The starting design is a nanobody of 112 residues, modelled against a DUF732 domain-containing protein from Nocardiaceae. Its CDR1 and CDR2 loops lie against the target's helices, with additional contacts from CDR3 and the framework. Nothing here is measured in a laboratory: the structures are computed, and so is the effect of every change.

Target sequence: MTTVPPPAPLPPAPPAAGGIDSRSPDRIVADSGERGQRYLAALRVAGIPPTGMDAAEVLYAQGTCEALARGDARSSVLAEFDSVGTAYAQFLPMPADRIAEIYVSTAERTYC

Starting nanobody: EVQLVESGGGLVQAGGSLRLSCVASGIDLSIYAMAWYRQPPGNERDWVATIAGLYRKYADSVKGRFTVSRDNAKNTLYLQMNSLEPEDTATYYCWDLENEIWGQGTLVTVSS

Here is the predicted structure of the unmutated complex.
């Protein structure tokens, strides 16, 4: 007789009003509205393909804009994207530092 | 295959601190939106914090006491929990928003 640990619980239901970050990926993208759509489209024009990561990309933009608004140095903001750039450079024919710059500059132009 | 493994839970007295870890394999944490959730005994799972790039957001009940962070070189997500209260007693889970993957959880018990 074998005992099996219970499977991982199902995702929680969306919260009532005010719980913005328990949202599904689709809800995060929808809540970003027109500027989220412009940001995502501009990323694609700059060479970052749609990979099912739209919600994470929208949150990248939100975090970038918040960091710049509180006075963080742009170089510190870019450094946060070093790992993102390195990960995407495995799939894209562009250097990691270019990918990081695309994320930050596109947010500055379209979302912030 | 994507796996998330939480650790660092245990018994701690009220006012104490713990640092939880979530080690990922099969994904690069740097590009995903990640979250911490907790499930108190006999209750529903509650959102705790979300991290994506520079984006950080916390539930009101933990603001100022908990800090989410990550170490991309170790592919590890952290939750630093300070000023713990008995109401923080729960099993804590990390969550990958886009892949909808939970870890097995790590139990935190805060005694009064």

Numbering is sequential along each chain, not by an antibody scheme. Replaced residues belong to the binder, and the partners they touch to the target. Each mutant is built on and compared with the reference, the best design so far.

The first replacement is Gly53→Tyr in CDR2, where glycine only grazes the target's Tyr60. With this replacement, predicted affinity increases, and the mutant becomes the reference. The tyrosine lies against Tyr60, Thr64, Glu80 and Phe81 and hydrogen-bonds to Thr64 and the backbone of Val77. Filling this space with a side chain that can also form hydrogen bonds probably outweighs the contacts lost by the binder's neighboring Ala52 and Tyr55.

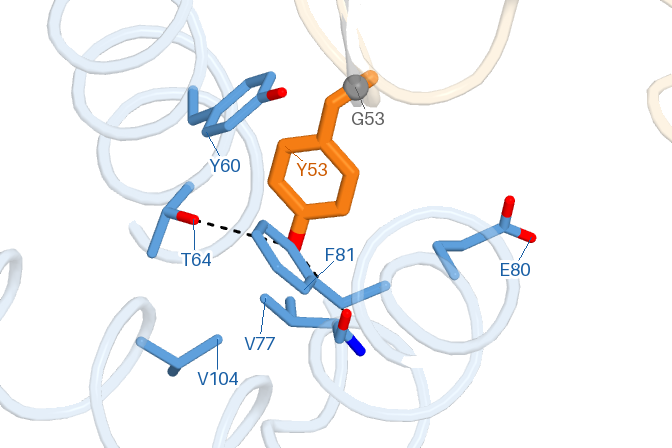
Gly53→Tyr among the target's Tyr60, Thr64, Val77, Glu80 and Phe81, with the old residue gray, the new one orange and the target blue. Only one of the repeated predictions is pictured each time, with dashes for its possible hydrogen bonds; only those that persist from model to model count as bonds in the text.

The next mutant combines Ser30→Tyr and Tyr32→Met in CDR1 with Leu97→Ser in CDR3. Ser30 hydrogen-bonds to the backbone of Ser83, Tyr32 rests on Met53, and Leu97 skims Arg23, Pro25 and Ile28. If these replacements are made, binding is predicted to be much poorer. Tyr30 moves to Ala87, Met32 keeps Met53, and Ser97 meets Ile20. The whole binder shifts, breaking a salt bridge between its Lys57 and the target's Glu66, though no single replacement can be blamed.

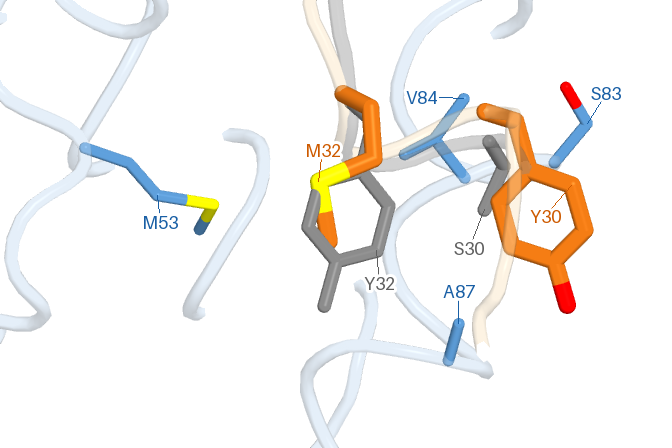
Ser30→Tyr and Tyr32→Met beside the target's Met53, Ser83, Val84 and Ala87.

Ile31→Thr alters a CDR1 residue that touches Met53, Val84 and Tyr88 and hydrogen-bonds through its backbone to Tyr60. Computationally, this mutant binds far less well than the reference. Threonine retains all these partners except Met53. The likely difficulty is that a smaller, polar side chain makes a poor match for this hydrophobic patch.

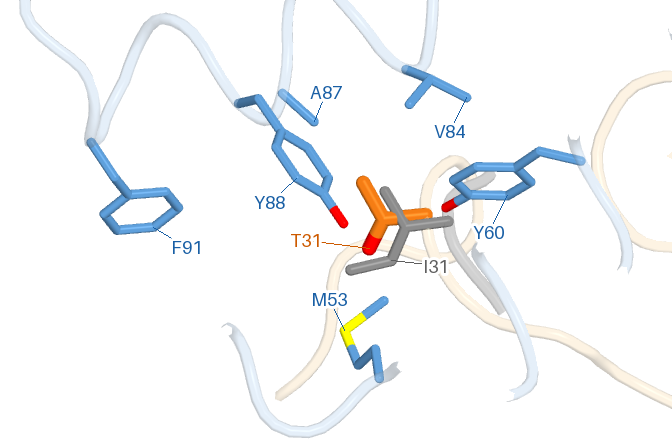
Ile31→Thr with the target's Met53, Tyr60, Val84 and Tyr88.

Tyr53→Ile exchanges the ring that lies among Tyr60, Thr64, Glu80 and Phe81, hydrogen-bonded to Thr64 and Val77. When isoleucine is put here, predicted affinity falls. It touches Tyr60, Glu80, Phe81 and Val84 but forms neither hydrogen bond, suggesting that nonpolar contact alone is not the best use of this position.

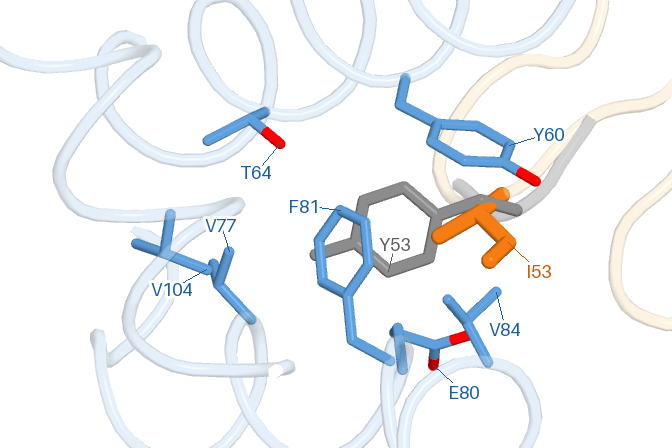
Tyr53→Ile amid the target's Tyr60, Thr64, Glu80, Phe81 and Val84.

Ala52→Leu, Tyr55→His and Leu97→Phe come together. Ala52 sits on Leu59; Tyr55 hydrogen-bonds to Asp21 and leans on Leu59 and Gln62; Leu97 has only glancing contacts. With all three, affinity is expected to decrease sharply. No reliable binding arrangement emerges, so crowding at position 52 and histidine's shorter reach remain conjectures.

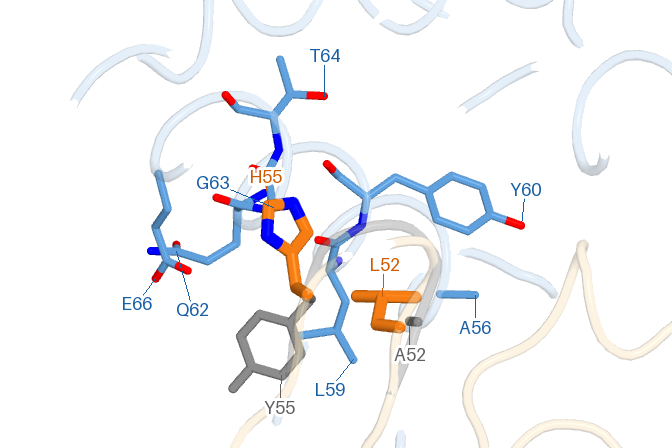
Tyr55→His and Ala52→Leu, overlaid on the reference pose near the target's Leu59, Tyr60 and Gln62.

Another mutant carries Ser30→Pro, Tyr53→Ser and Asn99→Asp. Ser30 engages Ser83, Tyr53 makes its ring contacts and hydrogen bonds, and Asn99 has no lasting partner. If these are introduced, modelled binding is better, and all three pass into the reference. Pro30 stays against Ser83, and Asp99 remains unpaired. Ser53 touches Tyr60 and Phe81 and hydrogen-bonds to the backbone of Glu80, while the binder's Leu54 gains Thr64 and Phe81 and its Ala52 regains Tyr60. Serine may let its neighbors settle in, and proline may stiffen CDR1, but their contributions cannot be separated.

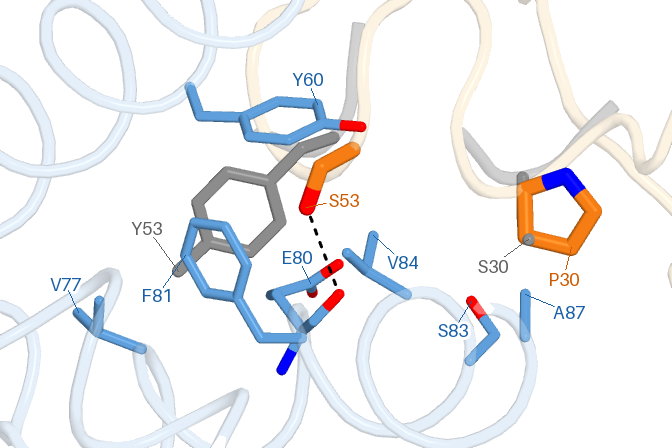
Tyr53→Ser and Ser30→Pro near the target's Tyr60, Glu80, Phe81 and Ser83.

Ala52→Lys replaces the methyl group now resting on Leu59 and Tyr60. In the computation, the mutant compares very unfavorably with the reference and finds no dependable pose. A long, charged side chain probably cannot fit this close, nonpolar contact.

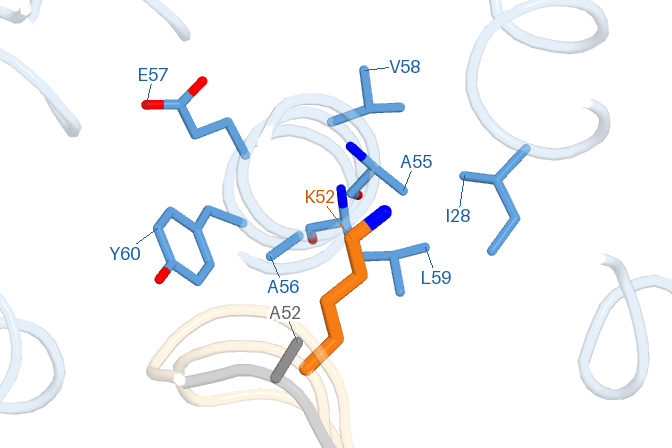
Ala52→Lys, overlaid on the reference pose by the target's Ala56, Leu59 and Tyr60.

Asp28→Tyr, Ser53→Phe and Leu97→Ile are tested jointly. Asp28 brushes Ala87 and Gln90, Ser53 bonds to the Glu80 backbone, and Leu97 now rests on Pro25 and Ile28. When they enter the binder, predicted affinity falls steeply. Tyr28 gains Ala87, but Ile97 scarcely reaches the target. Phe53 touches Tyr60, Phe81 and Val84 without a hydrogen bond, and the binder's Leu54 loses Thr64 and Phe81, perhaps displaced by the ring.

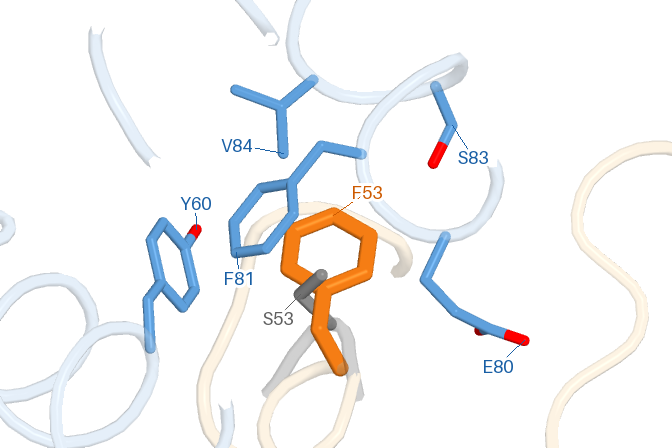
Ser53→Phe facing the target's Tyr60, Glu80, Phe81 and Val84.

Pro30→Lys, Ala52→Gly and Glu98→Asp affect all three loops. Pro30 touches Ser83, Ala52 touches Leu59 and Tyr60, and Glu98 lies by Met53 while hydrogen-bonding to the backbone of Ala55 and Ala56. With these changes, expected affinity decreases greatly, and the binder cannot be placed with confidence. Glycine gives up the methyl contact and aspartate may fall short of the backbone, but neither effect is isolated.

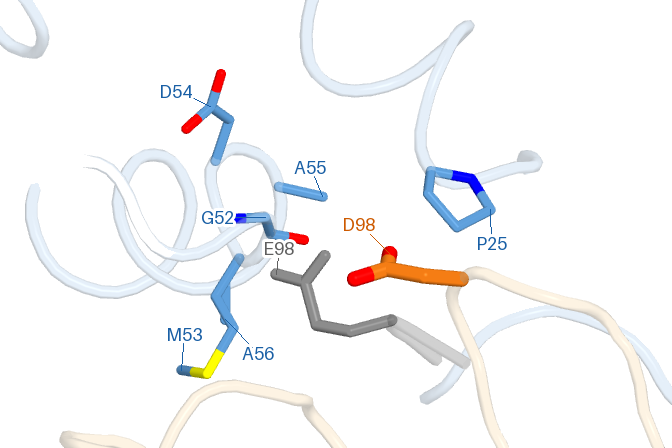
Glu98→Asp near the target's Pro25, Met53, Ala55 and Ala56.

Arg56→Ser changes a CDR2 residue that forms a salt bridge with Glu80. If it is made, binding is predicted to be far poorer, with no convincing pose. Serine has neither arginine's charge nor its reach, so the ion pair appears to be an important anchor.

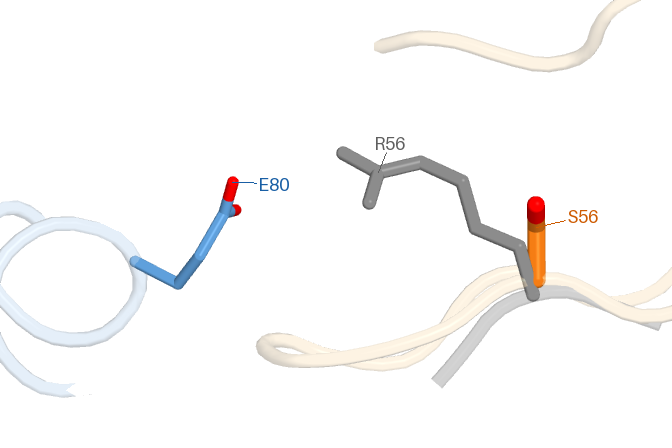
Arg56→Ser, overlaid on the reference pose opposite the target's Glu80.

Pro30→Leu, Tyr55→Lys and Glu100→Ile follow. Pro30 meets Ser83, Glu100 meets Pro25, and Tyr55 bonds to Asp21 while covering Leu59, Gln62 and Gly63. Computationally, this mutant binds much less favorably than the reference, and its placement is uncertain. Lysine might pair with Asp21 but lacks tyrosine's flat face, one possible cause among the three changes.

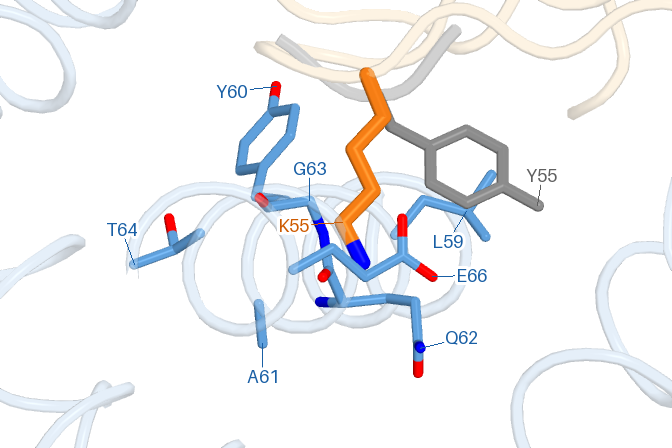
Tyr55→Lys, overlaid on the reference pose near the target's Leu59, Gln62, Gly63 and Glu66.

Thr50→Ile, Ala52→Ser and Ser53→Asp all fall in CDR2. Thr50 hydrogen-bonds to the backbone of Asp21, Ala52 sits on Leu59 and Tyr60, and Ser53 bonds to the Glu80 backbone. When they are combined, predicted affinity drops heavily, and no trustworthy complex results. Aspartate could be repelled by Glu80, and serine brings polarity to a nonpolar contact; either may contribute.

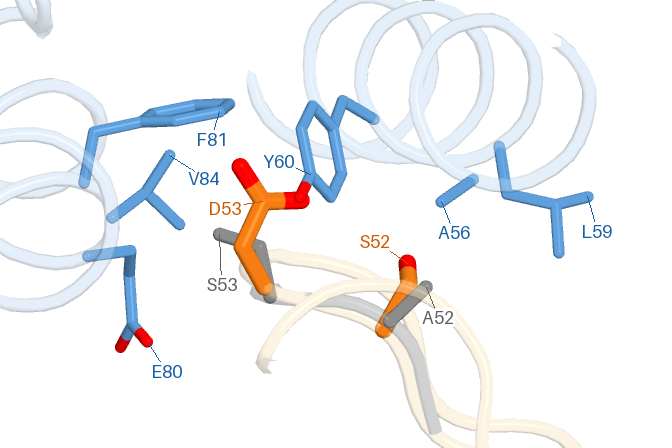
Ser53→Asp and Ala52→Ser, overlaid on the reference pose near the target's Leu59, Tyr60, Glu80 and Phe81.

Ile31→Thr returns, accompanied by Tyr55→Leu and Glu100→Asp. The original residues touch Val84 and Tyr88, the surface around Asp21 and Leu59, and Pro25, respectively. With this set, computed affinity decreases markedly, and the pose is unresolved. Thr31 was already unfavorable alone, so the result says little about its companions.

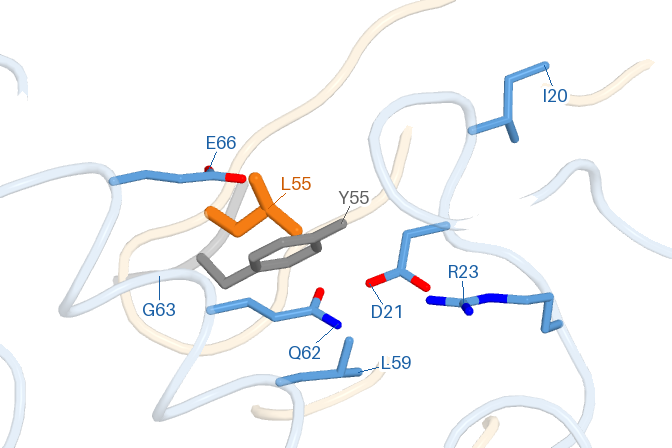
Tyr55→Leu with the target's Asp21, Leu59, Gln62 and Gly63.

Ile31→Val, Leu54→Ala and Tyr55→Phe each trim a side chain. Ile31 contacts Val84 and Tyr88, Leu54 spans Gly63, Thr64, Val77, Glu80 and Phe81, and Tyr55 bonds to Asp21. If all are made, modelled binding is much poorer. Val31 keeps only the backbone bond to Tyr60, Ala54 reaches only Gly63 and Glu80, and Phe55 stays in place without the hydrogen bond. These losses plausibly add up.

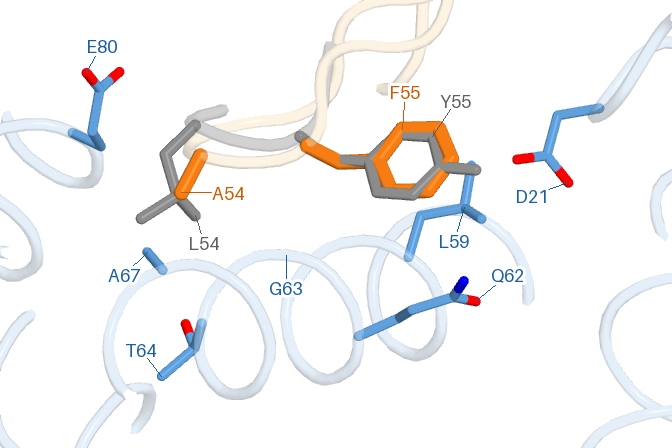
Tyr55→Phe and Leu54→Ala against the target's Asp21, Leu59, Gly63, Thr64 and Glu80.

Ser53→Thr, Tyr55→Leu and Leu97→Met involve the residues bonded to Glu80 and Asp21 and the one resting on Pro25 and Ile28. In the model, this mutant compares very poorly with the reference. Thr53 adds Val84 and Met97 adds Leu59, but both hydrogen bonds disappear, as does the salt bridge from the binder's Arg56 to Glu80. Extra nonpolar contact seems not to compensate.

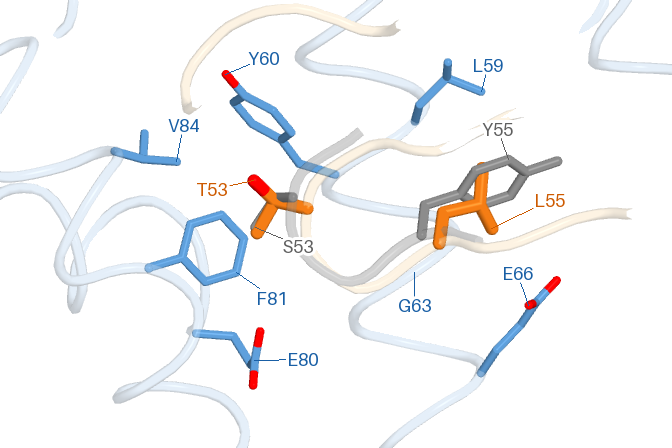
Tyr55→Leu and Ser53→Thr near the target's Leu59, Tyr60, Glu80, Phe81 and Val84.

Ala52→Met places a flexible, nonpolar chain where alanine meets Leu59 and Tyr60. When it is introduced, predicted affinity falls a long way, leaving no credible pose. Since uncharged methionine fares as badly as lysine, lack of room is the likely explanation.

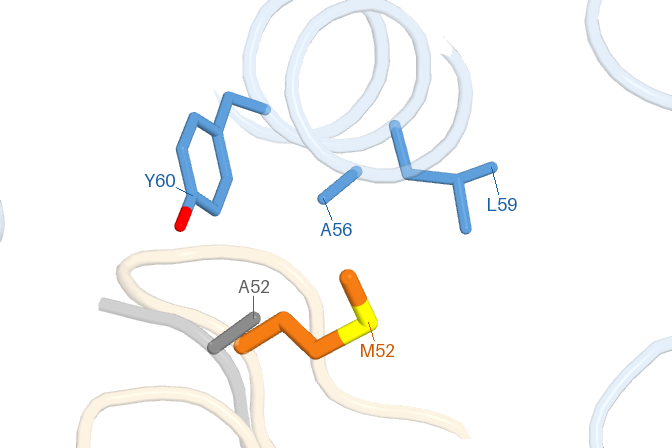
Ala52→Met, overlaid on the reference pose by the target's Ala56, Leu59 and Tyr60.

Pro30→Asn, Ile31→Arg and Leu97→Asn put polar groups where the reference touches Ser83, Val84 and Tyr88, and Pro25 and Ile28, respectively. With them, affinity is expected to decrease substantially. Asn30 keeps Ser83, Arg31 trades Val84 for Ala87, and Asn97 loses Ile28. A charge on the hydrophobic patch may account for part of the decline.

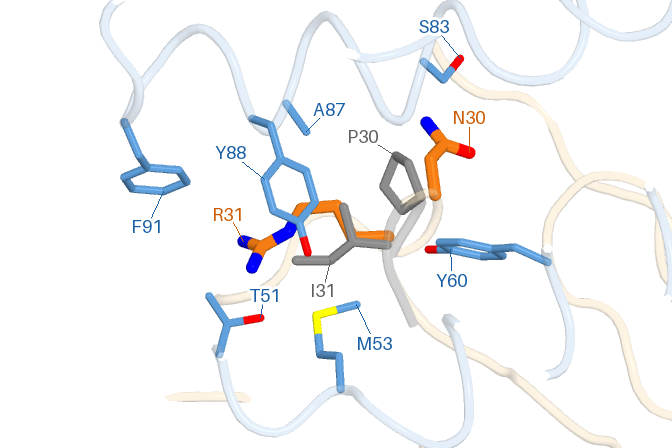
Ile31→Arg and Pro30→Asn beside the target's Tyr60, Ser83, Ala87 and Tyr88.

Ile31→Leu, Tyr32→His and Thr50→Ile make up the next mutant. Ile31 lies on Val84 and Tyr88, Tyr32 on Met53, and Thr50 bonds to the Asp21 backbone. If these are made, binding is predicted to be better, and the mutant becomes the reference. Leu31 keeps its predecessor's partners and adds Ala87, His32 remains on Met53, and Ile50 touches Asp21 without a hydrogen bond. The binder's Glu98 gains Pro25 as its Leu97 draws away. Fuller coverage of the hydrophobic patch is a plausible reason, though the credit belongs to the group.

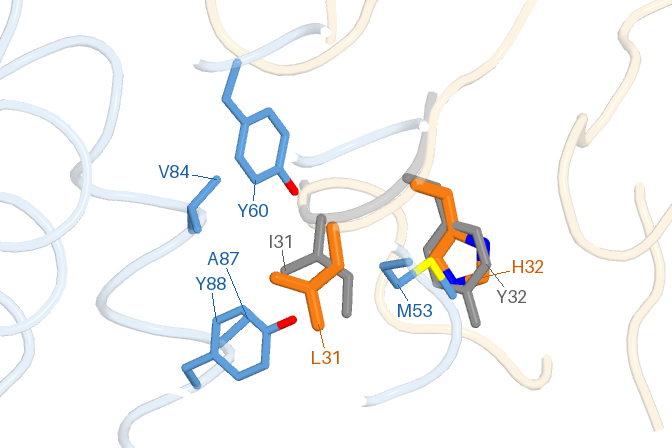
Ile31→Leu and Tyr32→His with the target's Met53, Val84, Ala87 and Tyr88.

Ala33→Asn, Lys57→Arg and Leu97→Asn alter a contact with Ala56, the salt bridge to Glu66, and a faint contact near Pro25. Computationally, the mutant binds far less favorably than the reference and has no well-defined pose. Asparagine may crowd Ala56, but without a reliable structure the cause stays open.

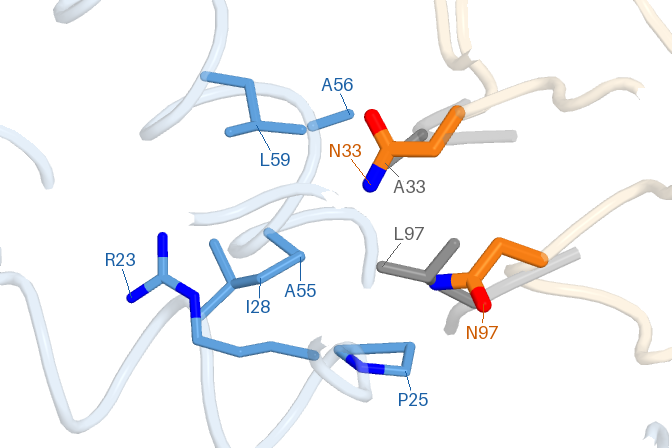
Ala33→Asn and Leu97→Asn near the target's Pro25, Ile28, Ala55 and Ala56.

The best design overall carries Ser30→Pro, Ile31→Leu, Tyr32→His, Thr50→Ile, Gly53→Ser and Asn99→Asp. Its interface is modelled with confidence, and its predicted binding is far better than that of the starting design.

Final nanobody: EVQLVESGGGLVQAGGSLRLSCVASGIDLPLHAMAWYRQPPGNERDWVAIIASLYRKYADSVKGRFTVSRDNAKNTLYLQMNSLEPEDTATYYCWDLEDEIWGQGTLVTVSS

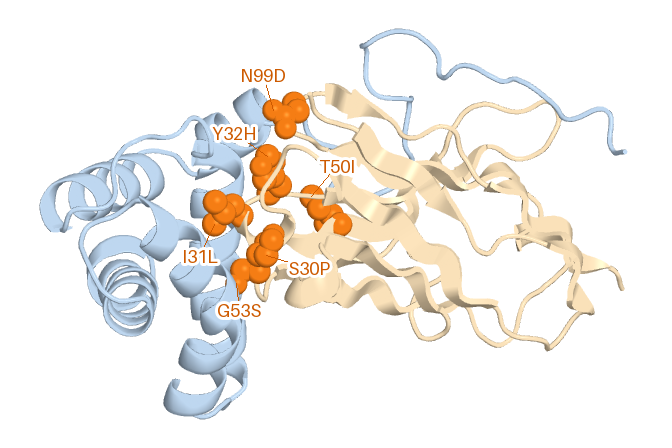
The final complex, with the target pale blue, the binder pale orange and side chains that differ from the start as orange spheres.

Against this target, the predictions favor an interface centered on CDR2. Binder position 52 suits alanine against the target's Leu59 and Tyr60. Position 53 does best in designs where a hydroxyl finds a hydrogen bond, and a small serine goes with broad contact between the binder's Leu54 and the target's helices. The binder's Arg56 supplies a long, positive side chain for Glu80. Its Tyr55 offers a ring to Leu59 and a hydroxyl to Asp21, while Lys57 pairs with Glu66 and Glu98 with the backbone of Ala55 and Ala56; these three are replaced only in combinations, so their individual importance is less certain. In CDR1, position 31 calls for a sizeable aliphatic residue over the target's Val84, Ala87 and Tyr88. The predictions disfavor bulk at binder position 52, small or polar residues at 31, loss of the arginine at 56, and trading the polar contacts of positions 53 and 55 for nonpolar surface alone.